Nanobody replacements at a helical site on a phasin domain

The starting design is a nanobody modelled against a phasin domain-containing protein from Desulfobacterales. All structures and binding effects described here are computed rather than measured.

Target sequence: MDQKMLFKQMIDFQKATFDNSFKAMTTLQEQGEKMVSSFLEQAQFLPEEGKKAISDWIEAYRKGRDEFRNTVEKNFSKVQEYFGSCGHGNKAE

Starting nanobody: QVQLQESGGGLVQPGGSLRLSCAASGDVLELVHTGWYRQAPGHQRELVAVKYGEIIITYTESVKGRFTISRDNARKMVYLQMNSLKPEDTAVYYCNADPYLRGGPPGERYDYWGQGTQVTVSS

Backbone model:
């Protein structure tokens, strides 16, 4: 196994680890968002403008999270493409 | 500019169902804060259902379990599914939205209202 193939395997592992960790984090955040929504449904004392502000904060957080993931995916794709030529042909030796 | 147009109102018997639609037209980039309000004669306009962003949904107590708000951002539509209708649901229903606009100042949203659609629940 040449060094480019070893690096590709390491990069693929890191991407898989990132994907799994990001999914776990997102799942927990979605549960928290559901709890907030349930609380706001019962919070009749809170003006509608306050509920809109909380929604705006959640949307901004989700947008920043998704942009971060997109940046990470782009960086992994660039690196994976560079090492893609190390594939099956190199291993046929 | 944004215009909201409601449809789907009408006369229905108690226990029946109606689906209200609200079409947003103009320079709408994304519907964000959307809702349905209603006003019966001699009463103030009251909140029926709101959907703020993607996850915050609230209903007034008298419609919980019977009404469902939804939104289709691709089509710029807001919906209200009304089931198990009662005579007390008789009112003019108004669509409300705070969309993001194409070419508008960053972070600015304006409150828009439709003209209303009549819903009458009677035997």
């Amino acid at each position: 196994m040449d060094q480019k193939m070893l690096f590709k395997q390491m990069i693929d592992f890191q991407k898989a680890t990132f994907d799994n960790s990001f999914k776990a984090m997102t799942t927990l955040q979605e549960q928290g968002e559901k709890m907030v929504s349930s609380f706001l449904e019962q919070a009749q004392f809170l003006p509608e403008e306050g509920k809109k502000a909380i929604s705006d904060w959640i949307e901004a957080y989700r947008k920043g999270r998704d942009e971060f993931r997109n940046t990470v995916e782009k960086n992994f794709s660039k690196v994976q493409e560079y090492f893609g030529s190390c594939g099956h042909g190199n291993k046929a030796e | 500019q944004v215009q909201l147009q409601e449809s789907g109102g009408g006369l229905v018997q108690p226990g029946g169902s109606l689906r209200l639609s609200c079409a947003a037209s103009g320079d709408v980039l994304e519907l964000v804060h959307t809702g349905w309000y209603r006003q019966a004669p001699g009463h103030q306009r009251e909140l029926v259902a709101v959907k703020y962003g993607e996850i915050i949904i609230t209903y007034t107590e008298s419609v919980k379990g019977r009404f469902t708000i939804s939104r289709d951002n691709a089509r710029k539509m807001v919906y209200l599914q009304m089931n198990s209708l009662k005579p007390e649901d008789t009112a003019v229903y108004y669509c409300n939205a705070d969309p993001y606009l194409r070419g508008g100042p960053p972070g600015e949203r304006y409150d828009y209202w439709g003209q209303g659609t009549q819903v009458t629940v009677s035997s």

Numbering runs sequentially along each chain, without an antibody scheme. The nanobody lies against a helical surface, mainly through its second binding loop, CDR2. There, Tyr52 hydrogen-bonds to target Glu48, while Ile55 and Ile56 meet a patch that includes target Leu40 and Ile58. From CDR3, Asp98 and Arg109 form salt bridges with target Lys52 and Asp56, respectively, and His33 of CDR1 touches both partners. Each variant is built on, and compared with, the best design so far, called the parent sequence.

The first variant combines Ile55→Val and Tyr59→His in CDR2 with Glu108→Ala in CDR3. Ile55 contacts target Glu33, Ser37 and Ile58, Tyr59 grazes target Glu41, and Glu108 has no steady partner. Computed binding goes down. No reliable pose emerges, so contacts cannot show which replacement is responsible.

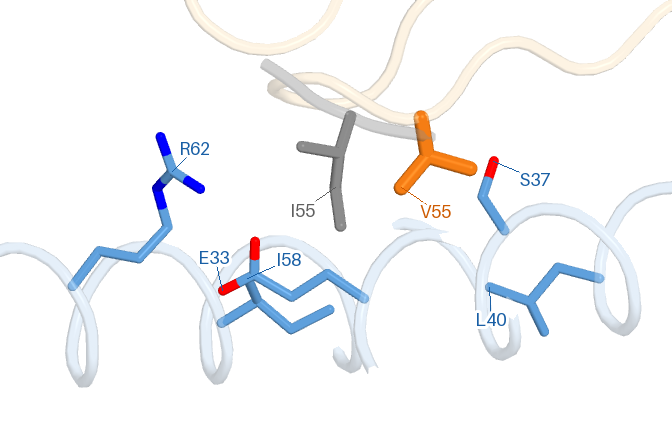
Ile55→Val overlaid on the parent pose near target Glu33 and Ile58, with the old side chain gray, the new one orange and target residues blue. Only one of the repeated predictions is pictured each time, with dashes for its possible hydrogen bonds; the text follows the consensus of the predictions, so the two can differ.

Next come Glu54→Tyr and Ile56→Asp in CDR2. Glu54 lies against target Glu59 with a backbone hydrogen bond, and Ile56 rests on target Leu40, Ile54 and Ser55. This variant is predicted to bind far worse and cannot be placed with confidence. Burying a carboxylate among hydrophobic side chains is a plausible cause, though the tyrosine may contribute.

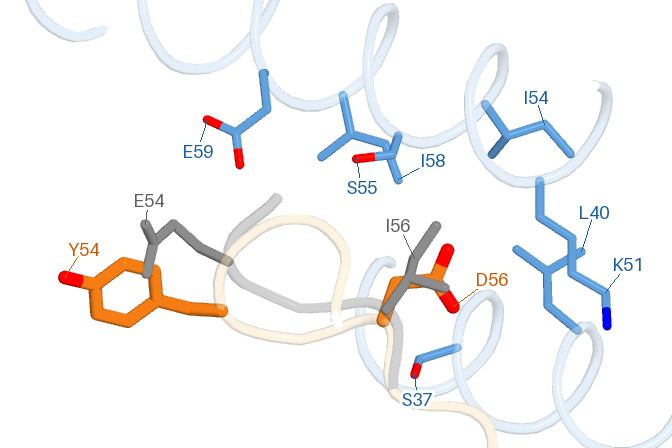
Glu54→Tyr and Ile56→Asp on the parent pose, with target Leu40, Ile54 and Glu59.

Tyr59→His returns alongside Pro99→Val in CDR3. Tyr59 only brushes target Glu41, and Pro99 makes no lasting contact. The pair is predicted to stabilize the complex and enters the parent sequence. His59 hydrogen-bonds to target Glu48 and leans on target Lys51. Nearby, binder Ile57 gains packing while binder Ile56 loses some. The smaller polar ring may suit these charged neighbors, although Val99, still without a partner, could act through loop shape.

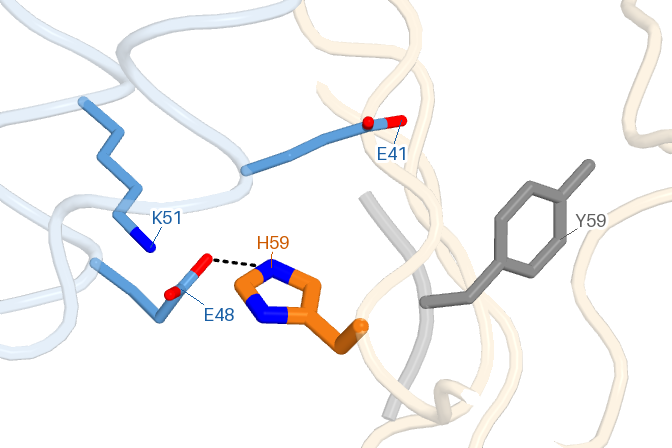
Tyr59→His with target Glu41, Glu48 and Lys51.

Tyr52→Leu and Thr58→Val both remove a CDR2 hydroxyl. Tyr52 bonds to target Glu48 and lies across target Lys51 and Lys52, while Thr58 has a backbone hydrogen bond to target Glu41. The modelled interaction gets weaker. In a shifted pose, Leu52 keeps the lysine contacts but loses the glutamate, and Val58 hardly reaches the target. The lost hydrogen bonds probably matter.

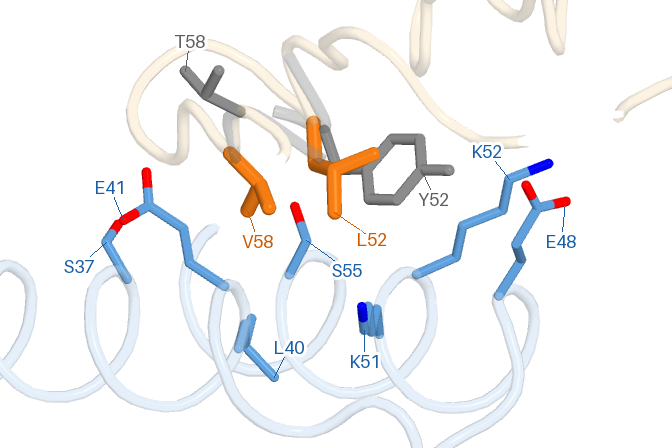
Tyr52→Leu and Thr58→Val with target Glu41, Glu48, Lys51 and Lys52.

Also in CDR2, Val50→Thr is paired with Ile55→Val. Val50 skims target Glu48, and Ile55 sits against target Ser37 and Ile58. Computed binding goes up, and both replacements are kept. Thr50 remains peripheral, whereas Val55 meets target Glu33, Ile58 and Arg62, and binder Ile56 gains target Ser37 and Ile58. The shorter side chain may let the loop settle more snugly, but its effect is not isolated.

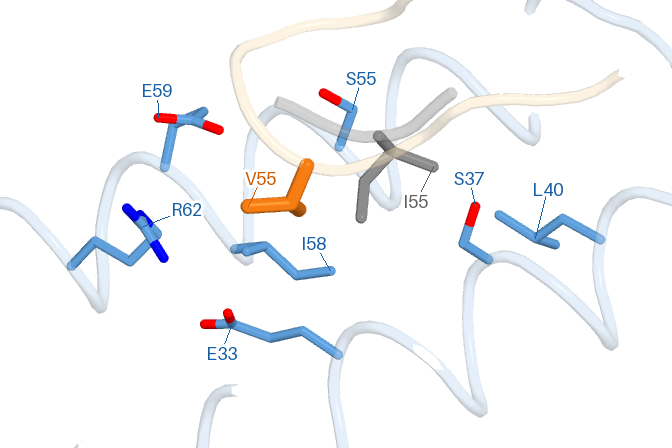
Ile55→Val with target Glu33, Ile58 and Arg62.

Glu30→Gly in CDR1 and Tyr100→Arg in CDR3 replace residues with no steady hold on the target. Together they are expected to hurt badly, and the pose becomes uncertain. Direct contacts do not explain this.

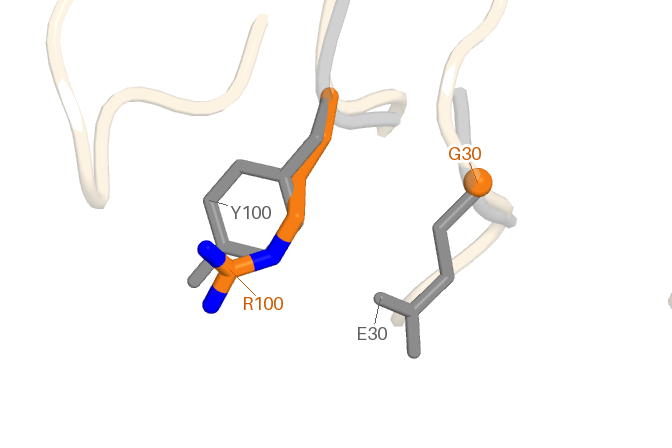
Tyr100→Arg and Glu30→Gly on the parent pose, with no target residue near enough to draw.

The next variant carries Thr50→Leu, Tyr52→Arg and Val55→Ala. Thr50 grazes target Glu48, Tyr52 bonds to that glutamate and covers target Lys51 and Lys52, and Val55 touches target Glu33, Ile58 and Arg62. Computed binding drops sharply, leaving no dependable pose. Arginine may be repelled by the lysines, and alanine offers less surface for packing.

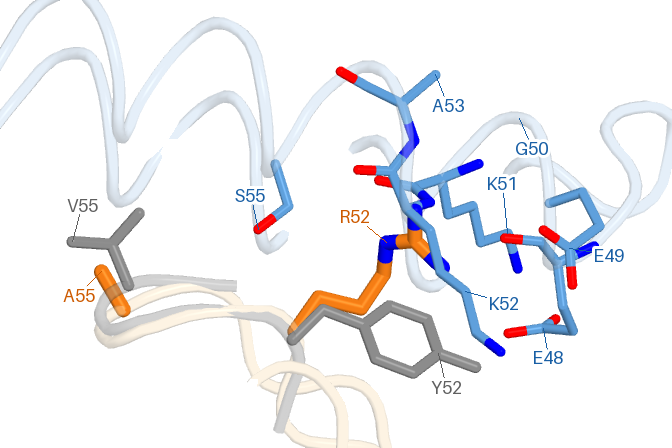
Tyr52→Arg and Val55→Ala on the parent pose, with target Glu48, Lys51 and Lys52.

Glu54→Gly comes with the reversal Val55→Ile. Glu54 rests on target Glu59, and Val55 on target Glu33, Ile58 and Arg62. The variant is predicted to bind worse. Gly54 retains the backbone hydrogen bond but loses the packing, and neither Ile55 nor Ile56 of the binder now presses on target Ile58. Looser packing is the likely cost.

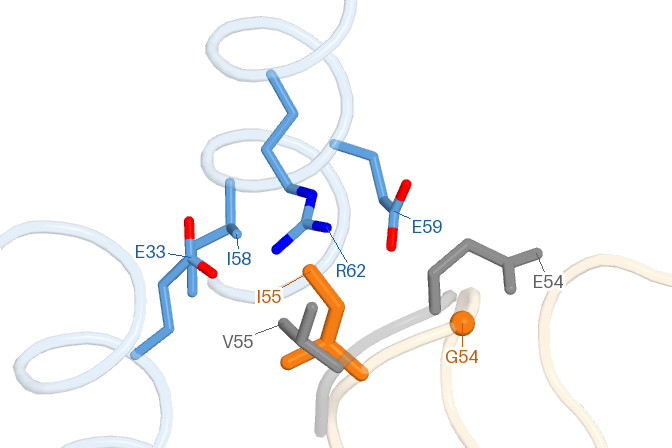
Val55→Ile and Glu54→Gly with target Glu33, Ile58, Glu59 and Arg62.

Glu30→Gly and Tyr100→Arg reappear, now with Asp111→Asn in CDR3. Of the old residues, only Asp111 reaches the target, lightly, at Lys52. The modelled interaction gets stronger, and all three join the parent sequence. Their contacts are unchanged, though framework Leu47 regains a contact with target Glu48. Asn111 alone separates this variant from the earlier pair, so it makes the difference in this background. Removing a charge near binder Asp98 might favor that residue's salt bridge, but the contacts do not establish a reason.

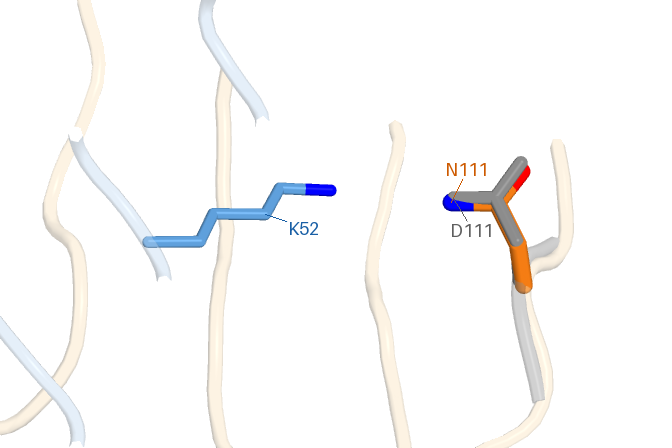
Asp111→Asn with target Lys52.

His33→Asn and Thr58→Lys follow. His33 lies against target Lys52 and hydrogen-bonds to target Asp56, while Thr58 rests on target Glu41. The pair is predicted to destabilize the complex greatly, and no clear pose remains. Asparagine may not reproduce the ring's packing, or lysine may fit poorly despite the neighboring glutamate.

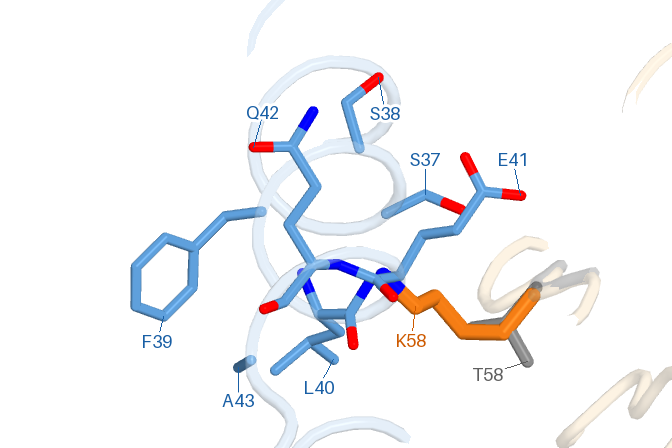
Thr58→Lys on the parent pose, with target Ser37, Leu40 and Glu41.

Another variant makes Ile56→Trp and Thr58→Asn. In this parent sequence, Ile56 nestles among target Ser37, Leu40, Ser55 and Ile58, and Thr58 touches target Glu41. Predicted binding is far worse. Trp56 reaches target Val36 but leaves target Ser55, and Asn58 makes only glancing contact. Binder Val55 loses packing, and binder Ile57 loses its backbone hydrogen bond to target Ser37, suggesting that the bulky indole displaces its neighbors.

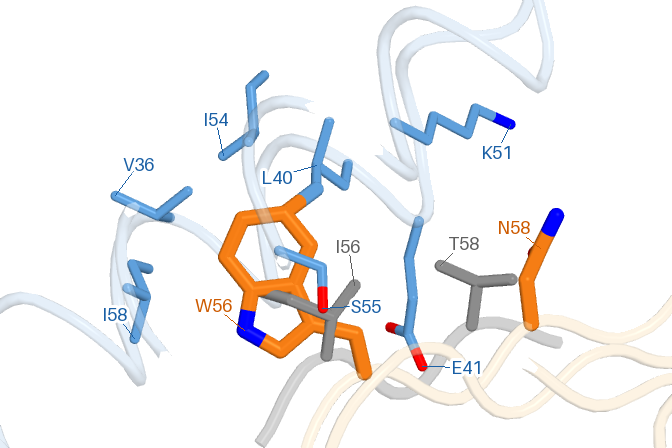
Ile56→Trp and Thr58→Asn with target Val36, Leu40, Glu41 and Ile58.

His59→Tyr is combined with Asp98→Asn. By now His59 makes a backbone hydrogen bond to target Glu41, while Asp98 pairs with target Lys52. The modelled interaction becomes much weaker. Tyr59 preserves the backbone bond, but neutral Asn98 has no steady contact, and packing thins elsewhere. The missing salt bridge is the likeliest cause, although the tyrosine may share the blame.

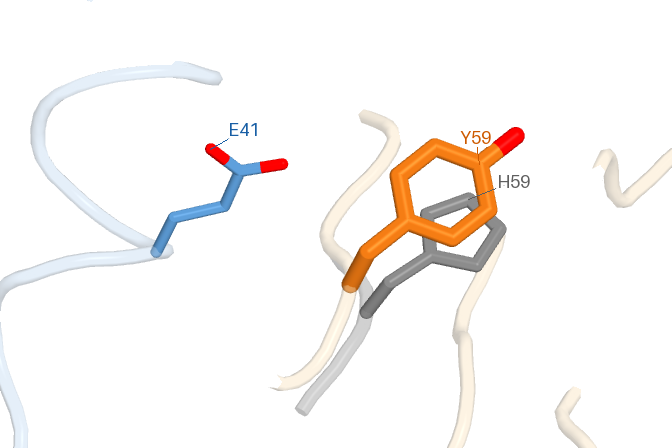
His59→Tyr with target Glu41.

Gly53→Ser and Arg109→Glu alter CDR2 and CDR3. Gly53 has a backbone hydrogen bond to target Ser55, and Arg109 a salt bridge to target Asp56. Computed binding falls steeply, without a trustworthy pose. Glutamate would face a like charge, and serine may crowd a close backbone approach.

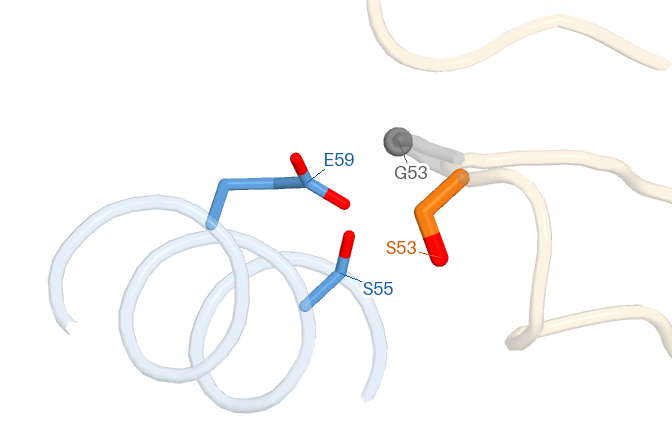
Gly53→Ser on the parent pose, with target Ser55 and Glu59.

His33→Trp and Arg109→Asn replace the residues that hold target Asp56 by hydrogen bond and salt bridge. This is expected to hurt severely, and the nanobody's position is unresolved. Asparagine cannot supply the positive charge, and tryptophan may be too large beside target Lys52.

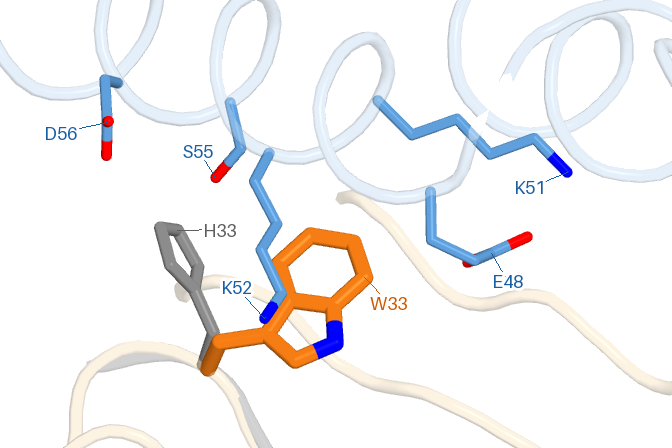
His33→Trp on the parent pose, with target Lys52 and Asp56.

Thr58→Lys and His59→Tyr now appear together, replacing neighbors that both contact target Glu41. The variant is predicted to bind much worse and has no convincing pose. Both variants containing Lys58 fare poorly, hinting that fit outweighs charge here, though neither tests it alone.

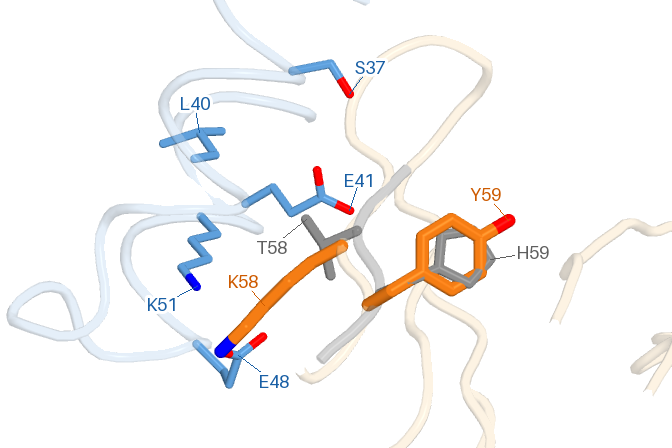
Thr58→Lys and His59→Tyr on the parent pose, with target Glu41, Glu48 and Lys51.

Ile57→Phe in CDR2 accompanies Asp98→Asn. Ile57 has a backbone hydrogen bond to target Ser37, and Asp98 bridges to target Lys52. Computed binding goes far down, and no pose is well supported. Losing the charge pair could again explain it, leaving the effect of phenylalanine unclear.

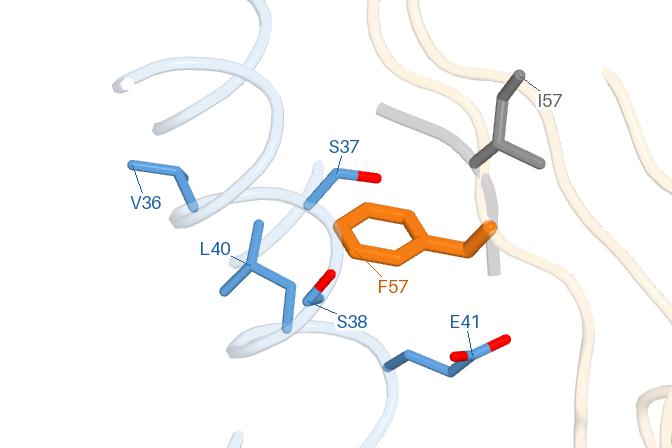
Ile57→Phe on the parent pose, with target Ser37, Leu40 and Glu41.

Thr58→Ile is also tried with Asp98→Asn, changing residues that contact target Glu41 and Lys52, respectively. The replacements are predicted to destabilize the complex markedly, and new contacts cannot be assigned reliably. Every variant with Asn98 suffers heavily whatever accompanies it, which points to the salt bridge.

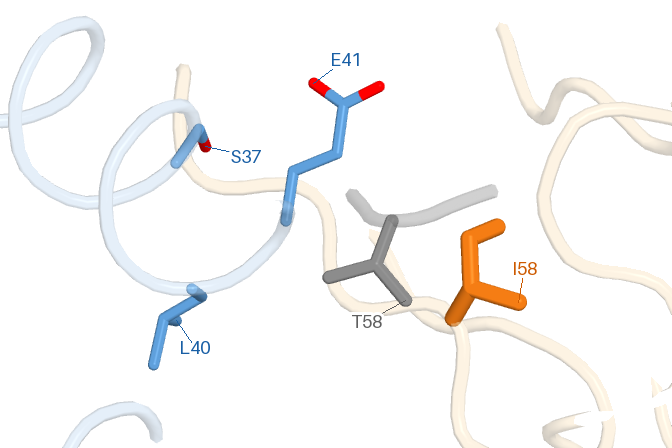
Thr58→Ile with target Ser37, Leu40 and Glu41.

The best design overall carries Glu30→Gly, Val50→Thr, Ile55→Val, Tyr59→His, Pro99→Val, Tyr100→Arg and Asp111→Asn. It is predicted to bind far better than the starting design, with moderate confidence in the modelled interface.

Final nanobody: QVQLQESGGGLVQPGGSLRLSCAASGDVLGLVHTGWYRQAPGHQRELVATKYGEVIITHTESVKGRFTISRDNARKMVYLQMNSLKPEDTAVYYCNADVRLRGGPPGERYNYWGQGTQVTVSS

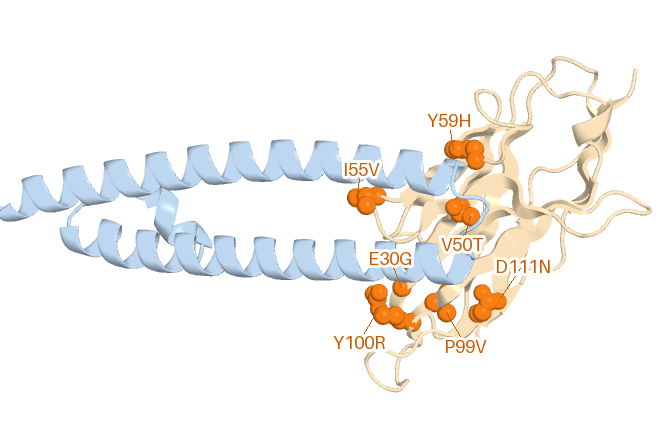
The final complex, with the target pale blue, the binder pale orange and side chains that differ from the start as orange spheres.

The predictions favor a binder that matches the charges of target Lys52 and Asp56, with an acid at position 98, a base at 109 and histidine at 33. Along CDR2, they favor Tyr52, whose ring packs on target lysines while its hydroxyl reaches target Glu48, and compact aliphatic Val55 and Ile56 against the hydrophobic patch. Gly53, Glu54, Ile57 and His59 of the binder support backbone hydrogen bonds, while its small Thr58 and framework Lys64 meet target Glu41. Neutral Asn111 is preferred when the binder also carries Gly30 and Arg100.

The predictions disfavor variants that remove the CDR3 salt bridges, replace the ring at binder position 52, put charge or great bulk at 56, or enlarge 58. Because the replacements come in groups, most of these preferences remain inferences.